# Substitutions in a nanobody against a DUF4412 domain-containing protein

A lysine stood out at the binding site, its charged side chain rising from a strand beside a broad hydrophobic patch. It belonged to the target, a DUF4412 domain-containing protein from Spirochaetia. All complexes described here were modeled, so the binding outcomes are predictions rather than measurements.

Target sequence: MFQRADYSTVRSGIPAFHRMFWPAILAAGLLAFVLFPEPSQAEEQVLREGQTFSYYRIYFKFRAPLLMRYRIQRYGNAMLLKAMDSRSERVLLVARTIRLTDPSASGQNLVPPGCNAMPDFSQPVGQLRCSSVEDGVPLIRLIHWENGAGLLHLLLITVQKEDEALLNTLQGSIDVQPGFYYPDDQL

Starting nanobody sequence: QVQLQESGGGLVQPGGSLRLSCAASGSIFNIIAMGWYRQAPGKQREQVATILNDGSTKYADSVKGRFTISRDNAKNTVYLQMNSLKPEDTAVYYCNAKPFLFLKDVESSWGQGTQVTVSS

Predicted structure:
């Protein structure tokens, strides 16, 4: 996680938090599995009802429909967003953005289950919807891609099927802006 | 929902080589990392090698230079090439996958384990 609102040093019941390092929280016993990724350590951010969500490398925007919390985590060339209702903790959406420099085989492996067609990532822009069930919960997913200059941008947005109106709103706001990548984001 | 099928373990003499394979199937689209862990009797399971979806890798210090993790994306298969094997490499080796789920946080899926024994 790479976005946090108010985590931190300030709320630290962690003494000496000014020592600046998240890495220093790892004792020897956790090192075996700790080098990547530490999702339980991701900071949550708060978004008040009516407040606009917008974030680097998350290619959509929306106004929060209610008080919500979210967290964003980076895993290599991917960014993950999970957002939930702050009071009920009901998950509202999960989104994943990925950049691929060799999209042929890798892109096919990122296709979610239940799509009504096979995506053709050679098309410069495309979108598909996919439906599945996870742990008894009906889900609907949007896969959106933009392919150009040997680089495939994939965006996967998942909501519960009953929240399809939210997905429609998110889809309408998609804007892939690769010009904000720093040089070290080029793979 | 991710199923992992391991193969390639066995008995080998010190200095020898083995190649472990792990094929992933099922709901693989949300996997963010795959790798190998090992567990010797009486010890905790430890990370050996990890590969992220962008191809970046991480190794335990004890295996750097001797082990190489790689991925065949077309086959959804991760390999561990183990060279210059030592008796202390003897363990059950487990394939691991880390999918990001809608209702749960990142949660590991594990293979069944494959025994690697290095002895004369």
């Amino acid at each position: 996680m790479f976005q946090r609102a108010d985590y931190s040093t300030v709320r630290s019941g962690i003494p000496a938090f000014h020592r600046m390092f998240w890495p220093a929280i790892l004792a020897a016993g956790l090192l075996a599995f700790v080098l990547f990724p530490e999702p339980s350590q991701a900071e949550e951010q708060v978004l008040r009802e009516g407040q606009t969500f917008s974030y680097y490398r998350i290619y959509f925007k929306f106004r929060a429909p209610l008080l919500m919390r979210y967290r964003i985590q980076r895993y290599g060339n991917a960014m993950l967003l999970k957002a939930m209702d702050s009071r009920s903790e009901r998950v509202l959406l999960v989104a994943r953005t990925i950049r691929l420099t060799d999209p042929s085989a890798s892109g096919q492996n990122l296709v979610p289950p239940g799509c009504n067609a096979m995506p053709d990532f050679s098309q410069p822009v495309g979108q598909l919807r996919c439906s599945s069930v996870e742990d008894g919960v009906p889900l609907i997913r949007l896969i959106h891609w933009e392919n150009g200059a040997g680089l495939l941008h994939l965006l996967l947005i998942t909501v519960q099927k009953e929240d399809e109106a939210l997905l429609n709103t998110l889809q309408g706001s998609i804007d892939v802006q690769p010009g904000f990548y720093y040089p070290d984001d080029q793979l | 929902q991710v199923q992992l099928q391991e193969s390639g373990g066995g008995l080998v003499q010190p200095g020898g080589s083995l190649r472990l394979s792990c094929a992933a199937s099922g709901s693989i689209f949300n996997i963010i990392a795959m790798g190998w862990y090992r567990q010797a009797p009486g010890k905790q399971r430890e990370q050996v090698a990890t590969i992220l979806n962008d191809g970046s890798t991480k190794y335990a210090d004890s295996v750097k230079g001797r082990f190489t993790i790689s991925r065949d994306n077309a086959k959804n298969t991760v390999y561990l090439q183990m060279n210059s094997l030592k008796p202390e490499d003897t363990a059950v080796y487990y394939c691991n996958a880390k999918p990001f789920l809608f209702l749960k946080d990142v949660e590991s899926s594990w293979g069944q384990g494959t025994q690697v024994t290095v002895s004369s």

That lysine, Lys82, formed hydrogen bonds with the backbone of the binder's third recognition loop, CDR3. Binder Phe102 lay on the neighboring patch, while Phe29 in CDR1 rested against a proline-containing target loop. Numbering runs sequentially along each chain, and the parent is the best design at each stage.

Variant 1. With tyrosine in place of Phe29 in CDR1, the nanobody was predicted to bind more weakly. Phenylalanine had nestled against target Leu110, Val111, Pro112, Pro113, Arg141 and Leu156, with its backbone hydrogen-bonded to Arg96. Tyrosine kept the proline contacts and formed a hydrogen bond to Arg141 but lost the rest. Accommodating the hydroxyl probably drew the ring out of its largely nonpolar seat, and Phe29 was retained.

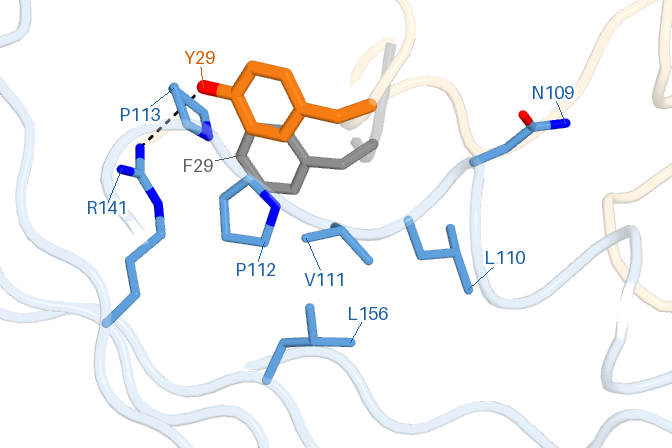
Tyrosine (orange) in place of binder Phe29 (gray), with target residues including Leu110, Pro112, Pro113 and Arg141 in blue. These views use one predicted model apiece and draw its polar contacts as dashes; some don't hold up in repeat predictions, and the text doesn't count them.

Variant 2. Tryptophan in place of Phe29 left predicted affinity about the same. The indole reproduced the packing of phenylalanine and preserved the backbone hydrogen bond to target Arg96. The site apparently had room for a larger aromatic group without rewarding it, so the parent stood.

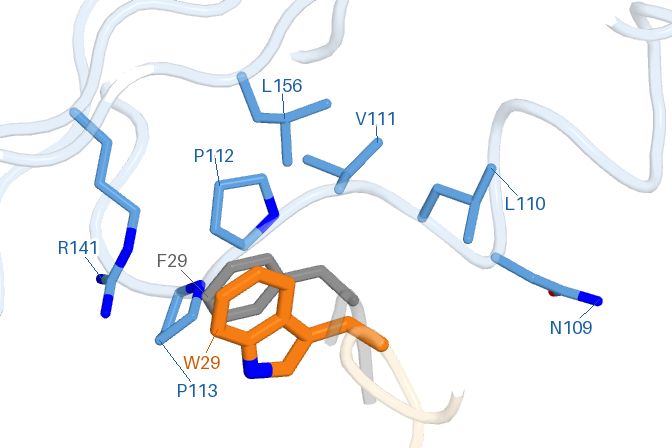
Tryptophan in place of binder Phe29, with target Leu110, Val111, Pro112, Pro113, Arg141 and Leu156.

Variant 3. Glutamate in place of Asp54 in CDR2, together with leucine in place of Phe102 in CDR3, made predicted affinity fall sharply. Glu54 still bonded to the backbone of target Asn77 but exchanged contact with Gly76 for Leu100. Leu102 no longer reached target Val159 or Gln160, its backbone hydrogen bonds to Lys82 and Glu134 disappeared, and the binder shifted. Poorer coverage of the patch was a plausible cause, although either substitution could have contributed. Neither was kept.

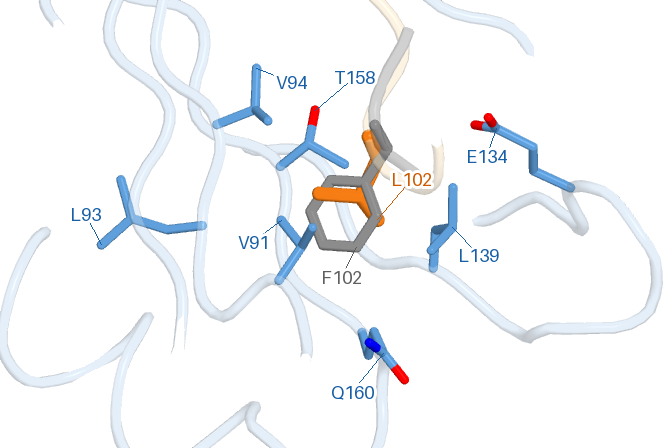
Leucine in place of binder Phe102, with target Val91, Leu93, Val94, Leu139 and Thr158.

Variant 4. Arginine in place of Leu101 in CDR3 gave a nanobody predicted to bind more tightly. Leucine had lain against target Glu134, offering no partner for its charge. Arginine maintained that contact and formed a salt bridge with target Asp135. Charge pairing seemingly outweighed the losses as the binder repositioned, among them this residue's backbone hydrogen bond to target Lys82. This variant became the parent.

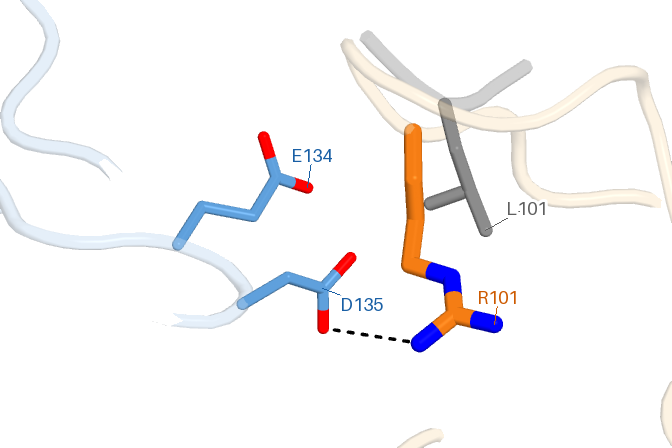
Arginine in place of binder Leu101, with target Glu134 and Asp135.

Variant 5. With leucine in place of Ile28 in CDR1, predicted affinity fell. Either side chain only grazed target Asn109, but in the variant binder Phe29 and Ile31 lost their backbone hydrogen bonds to target Arg96. Isoleucine, which branches close to the backbone, may have helped to shape the loop, and it was retained.

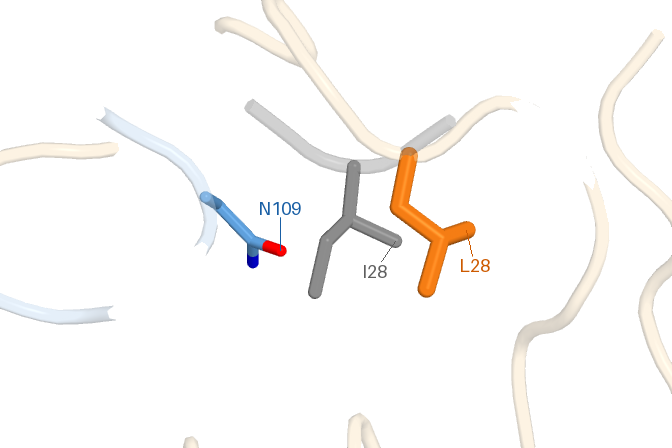
Leucine in place of binder Ile28, with target Asn109.

Variant 6. A nanobody with valine in place of Phe29 and tyrosine in place of Phe102 was predicted to bind far worse. Both phenylalanines had been extensively packed in the parent. The variant could not be placed reliably on the target, so no new contacts could explain the result or apportion it between the substitutions. The parent was unchanged.

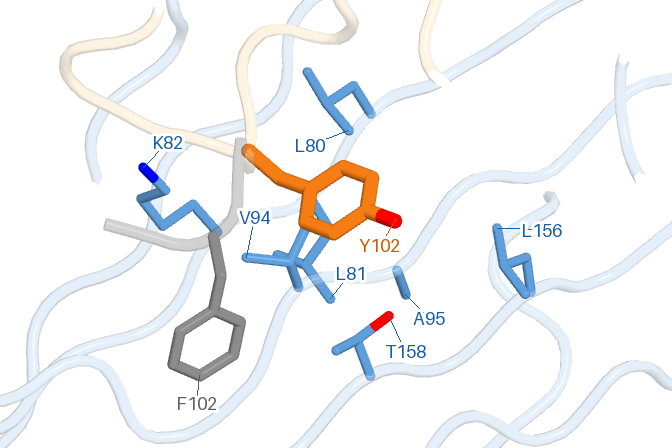
Tyrosine in place of binder Phe102, overlaid on the parent's pose, with target Leu80, Lys82, Val94 and Thr158.

Variant 7. Glutamine in place of Asp54 in CDR2 and glutamate in place of Lys104 in CDR3 lowered predicted affinity greatly. Gln54 bonded to the side chain of target Asn77, where aspartate had bonded to its backbone. Position 104 lost its backbone hydrogen bond to target Lys82 and brought a negative charge near Asp135, and the binder moved. Repulsion offered a likely explanation, though the longer residue at 54 may also have mattered. Both were discarded.

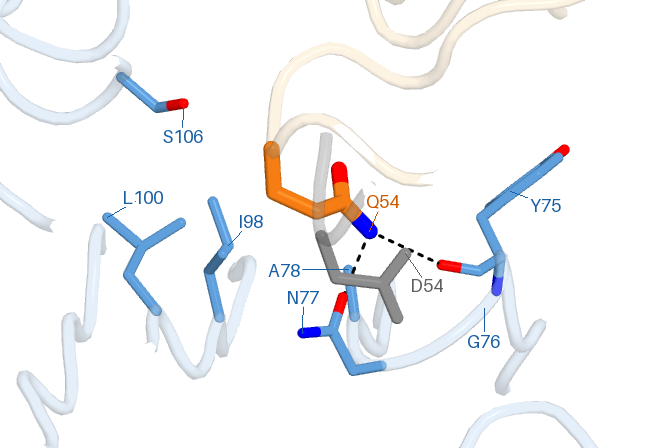
Glutamine in place of binder Asp54, with target Tyr75, Gly76, Asn77 and Leu100.

Variant 8. With leucine in place of Pro99 and isoleucine in place of Val106, both in CDR3, predicted affinity rose. Valine had merely brushed target Gln73, Tyr75 and Leu80, whereas the larger isoleucine settled against Tyr75. Position 99 made no lasting target contact in either form, but removing proline may have relaxed the loop, since binder Arg101 recovered the backbone hydrogen bond to target Lys82. The two effects were not separated, and both substitutions passed into the new parent.

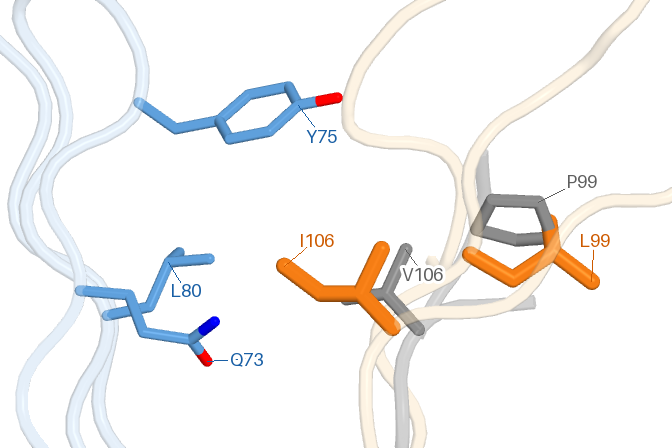
Isoleucine in place of binder Val106 and leucine in place of Pro99, with target Gln73, Tyr75 and Leu80.

Variant 9. Leucine in place of Tyr59 in CDR2 made little difference to predicted binding. Neither residue engaged the target consistently, which suggested that the position lay outside the working interface. The parent kept its tyrosine.

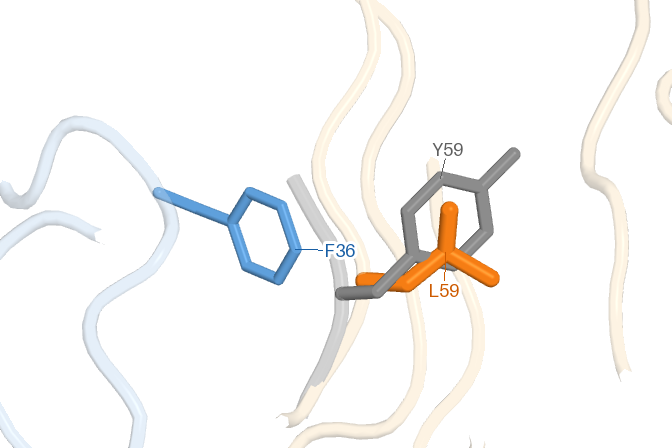
Leucine in place of binder Tyr59, with the parent overlaid on the variant's pose and target Phe36 shown.

Variant 10. Isoleucine in place of Phe102 and threonine in place of Ile106 produced a nanobody predicted to bind worse. Ile102 preserved the backbone hydrogen bonds but gave up target Val91, Leu93, Val159 and Gln160, while the smaller, polar Thr106 lost hold of target Tyr75. The binder shifted, and its Arg101 gained a salt bridge to target Glu134, apparently too little to offset the lost packing. Neither substitution was carried forward.

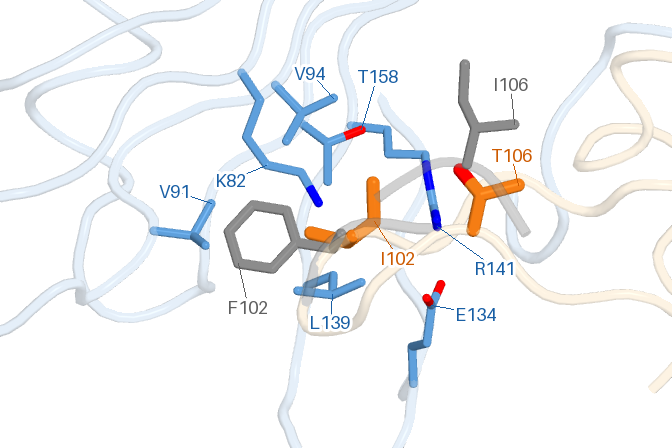
Isoleucine in place of binder Phe102 and threonine in place of Ile106, with target Lys82, Val91, Val94, Glu134 and Leu139.

Variant 11. With tyrosine alone in place of Phe102, predicted affinity held roughly steady. The ring kept all its contacts, and the hydroxyl bonded to the backbones of target Val91 and Leu92, perhaps just repaying the cost of leaving water. Phe102 stayed. This tolerance pointed to valine at 29 as the likelier problem in variant 6, although the parents differed.

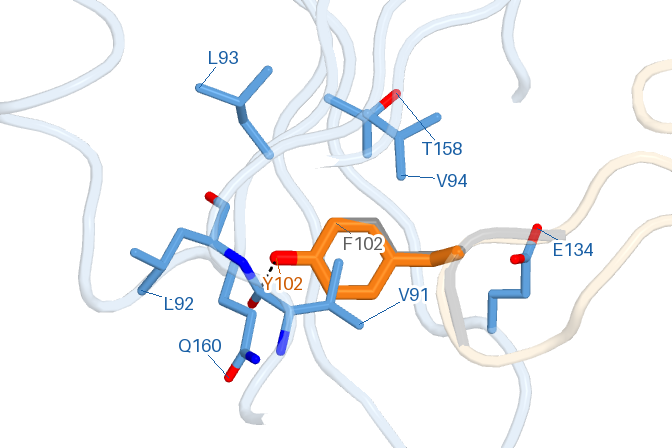
Tyrosine in place of binder Phe102, with target Val91, Leu92, Leu93, Val94 and Gln160.

Variant 12. A nanobody with leucine in place of Ile32 in CDR1 was predicted to bind about as well as the parent. Both isomers lay against target Tyr75 and Leu80, and leucine also reached Arg96. This surface seemed to accept either aliphatic shape, and the substitution was not adopted.

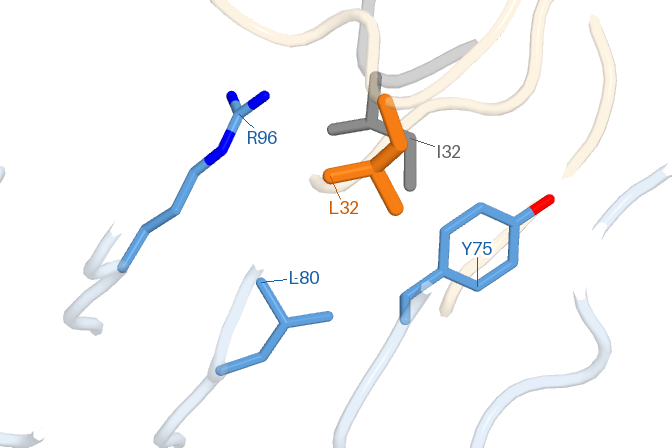
Leucine in place of binder Ile32, with target Tyr75, Leu80 and Arg96.

Variant 13. Glutamate in place of Gly55 and tryptophan in place of Ser56, both in CDR2, left predicted binding essentially unchanged. The binder moved, with Glu55 only skimming target Ser106 and Trp56 losing the contact that serine had made with target Leu187. The added bulk apparently found no surface to cover, and the parent remained.

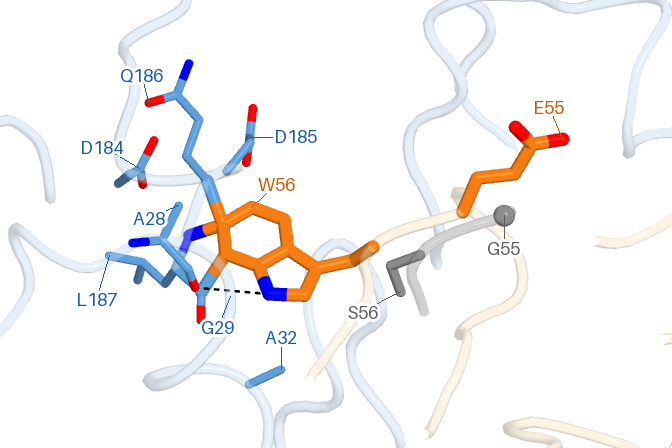
Tryptophan in place of binder Ser56 and glutamate in place of Gly55, with target Ala32, Asp184, Asp185, Gln186 and Leu187.

Variant 14. With lysine in place of Leu103 and phenylalanine in place of Asp105 in CDR3, predicted affinity scarcely moved. Lys103 still lay against target Val137 and gained a backbone hydrogen bond to target Lys82, while binder Arg101 lost its own. Phe105 traded the salt bridge with target Arg71 for packing against Ala42, Arg71, Gln73 and Lys82. Gains and losses may have canceled, and the pair was not kept.

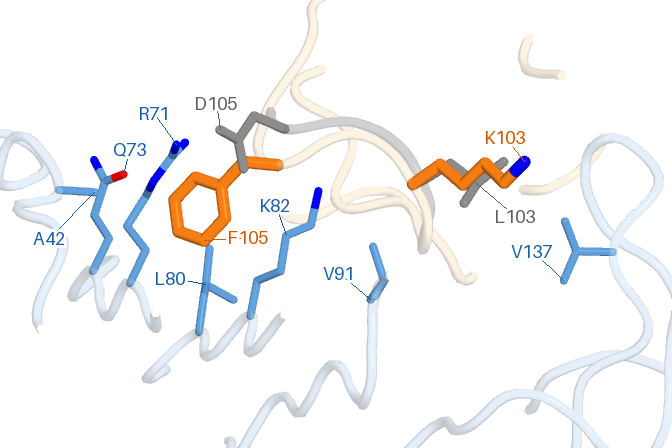
Phenylalanine in place of binder Asp105 and lysine in place of Leu103, with target Arg71, Gln73, Lys82 and Val137.

Variant 15. Leucine in place of Phe102 and glutamate in place of Lys104 yielded a nanobody predicted to bind more weakly. Leu102 lost contact with target Leu93 and Val159, along with the backbone hydrogen bond to Glu134. Glu104 retained its backbone bond to target Lys82 and showed no close approach to Asp135 this time. The contacts therefore suggested a cost from the missing ring, without excluding one from the charge reversal. The parent was retained.

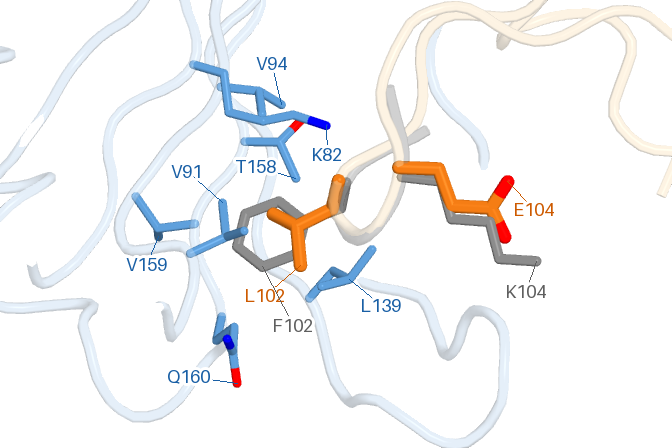
Leucine in place of binder Phe102 and glutamate in place of Lys104, with target Lys82, Val91, Val94, Leu139 and Val159.

The best design overall was variant 8, which carried Leu99, Arg101 and Ile106. It was predicted to bind far more tightly than the starting nanobody, and its interface was modeled with confidence.

Final nanobody sequence: QVQLQESGGGLVQPGGSLRLSCAASGSIFNIIAMGWYRQAPGKQREQVATILNDGSTKYADSVKGRFTISRDNAKNTVYLQMNSLKPEDTAVYYCNAKLFRFLKDIESSWGQGTQVTVSS

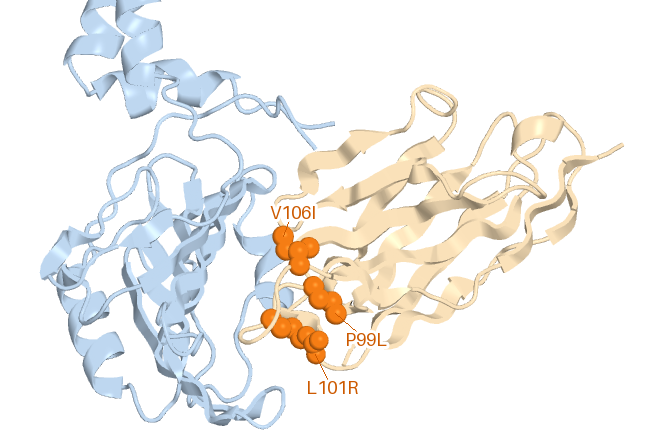
The final complex, with the target in pale blue, the binder in pale orange and the side chains that differ from the start as orange spheres.

For this target, the predictions favored aromatic anchors at binder positions 29 and 102: phenylalanine or tryptophan against the target's proline-containing loop, and phenylalanine or tyrosine on the patch around its Val94. They also favored arginine at 101, facing target Glu134 and Asp135, and isoleucine at 106 against target Tyr75 in combination with leucine at 99. Positions 32, 55, 56, 59, 103 and 105 tolerated the substitutions tried without benefit.

The predictions argued against tyrosine at 29 and leucine at 28, each of which disturbed backbone bonding to target Arg96. On the less certain evidence of paired substitutions, they also disfavored valine at 29, aliphatic residues at 102, longer side chains at 54, glutamate at 104 and threonine at 106.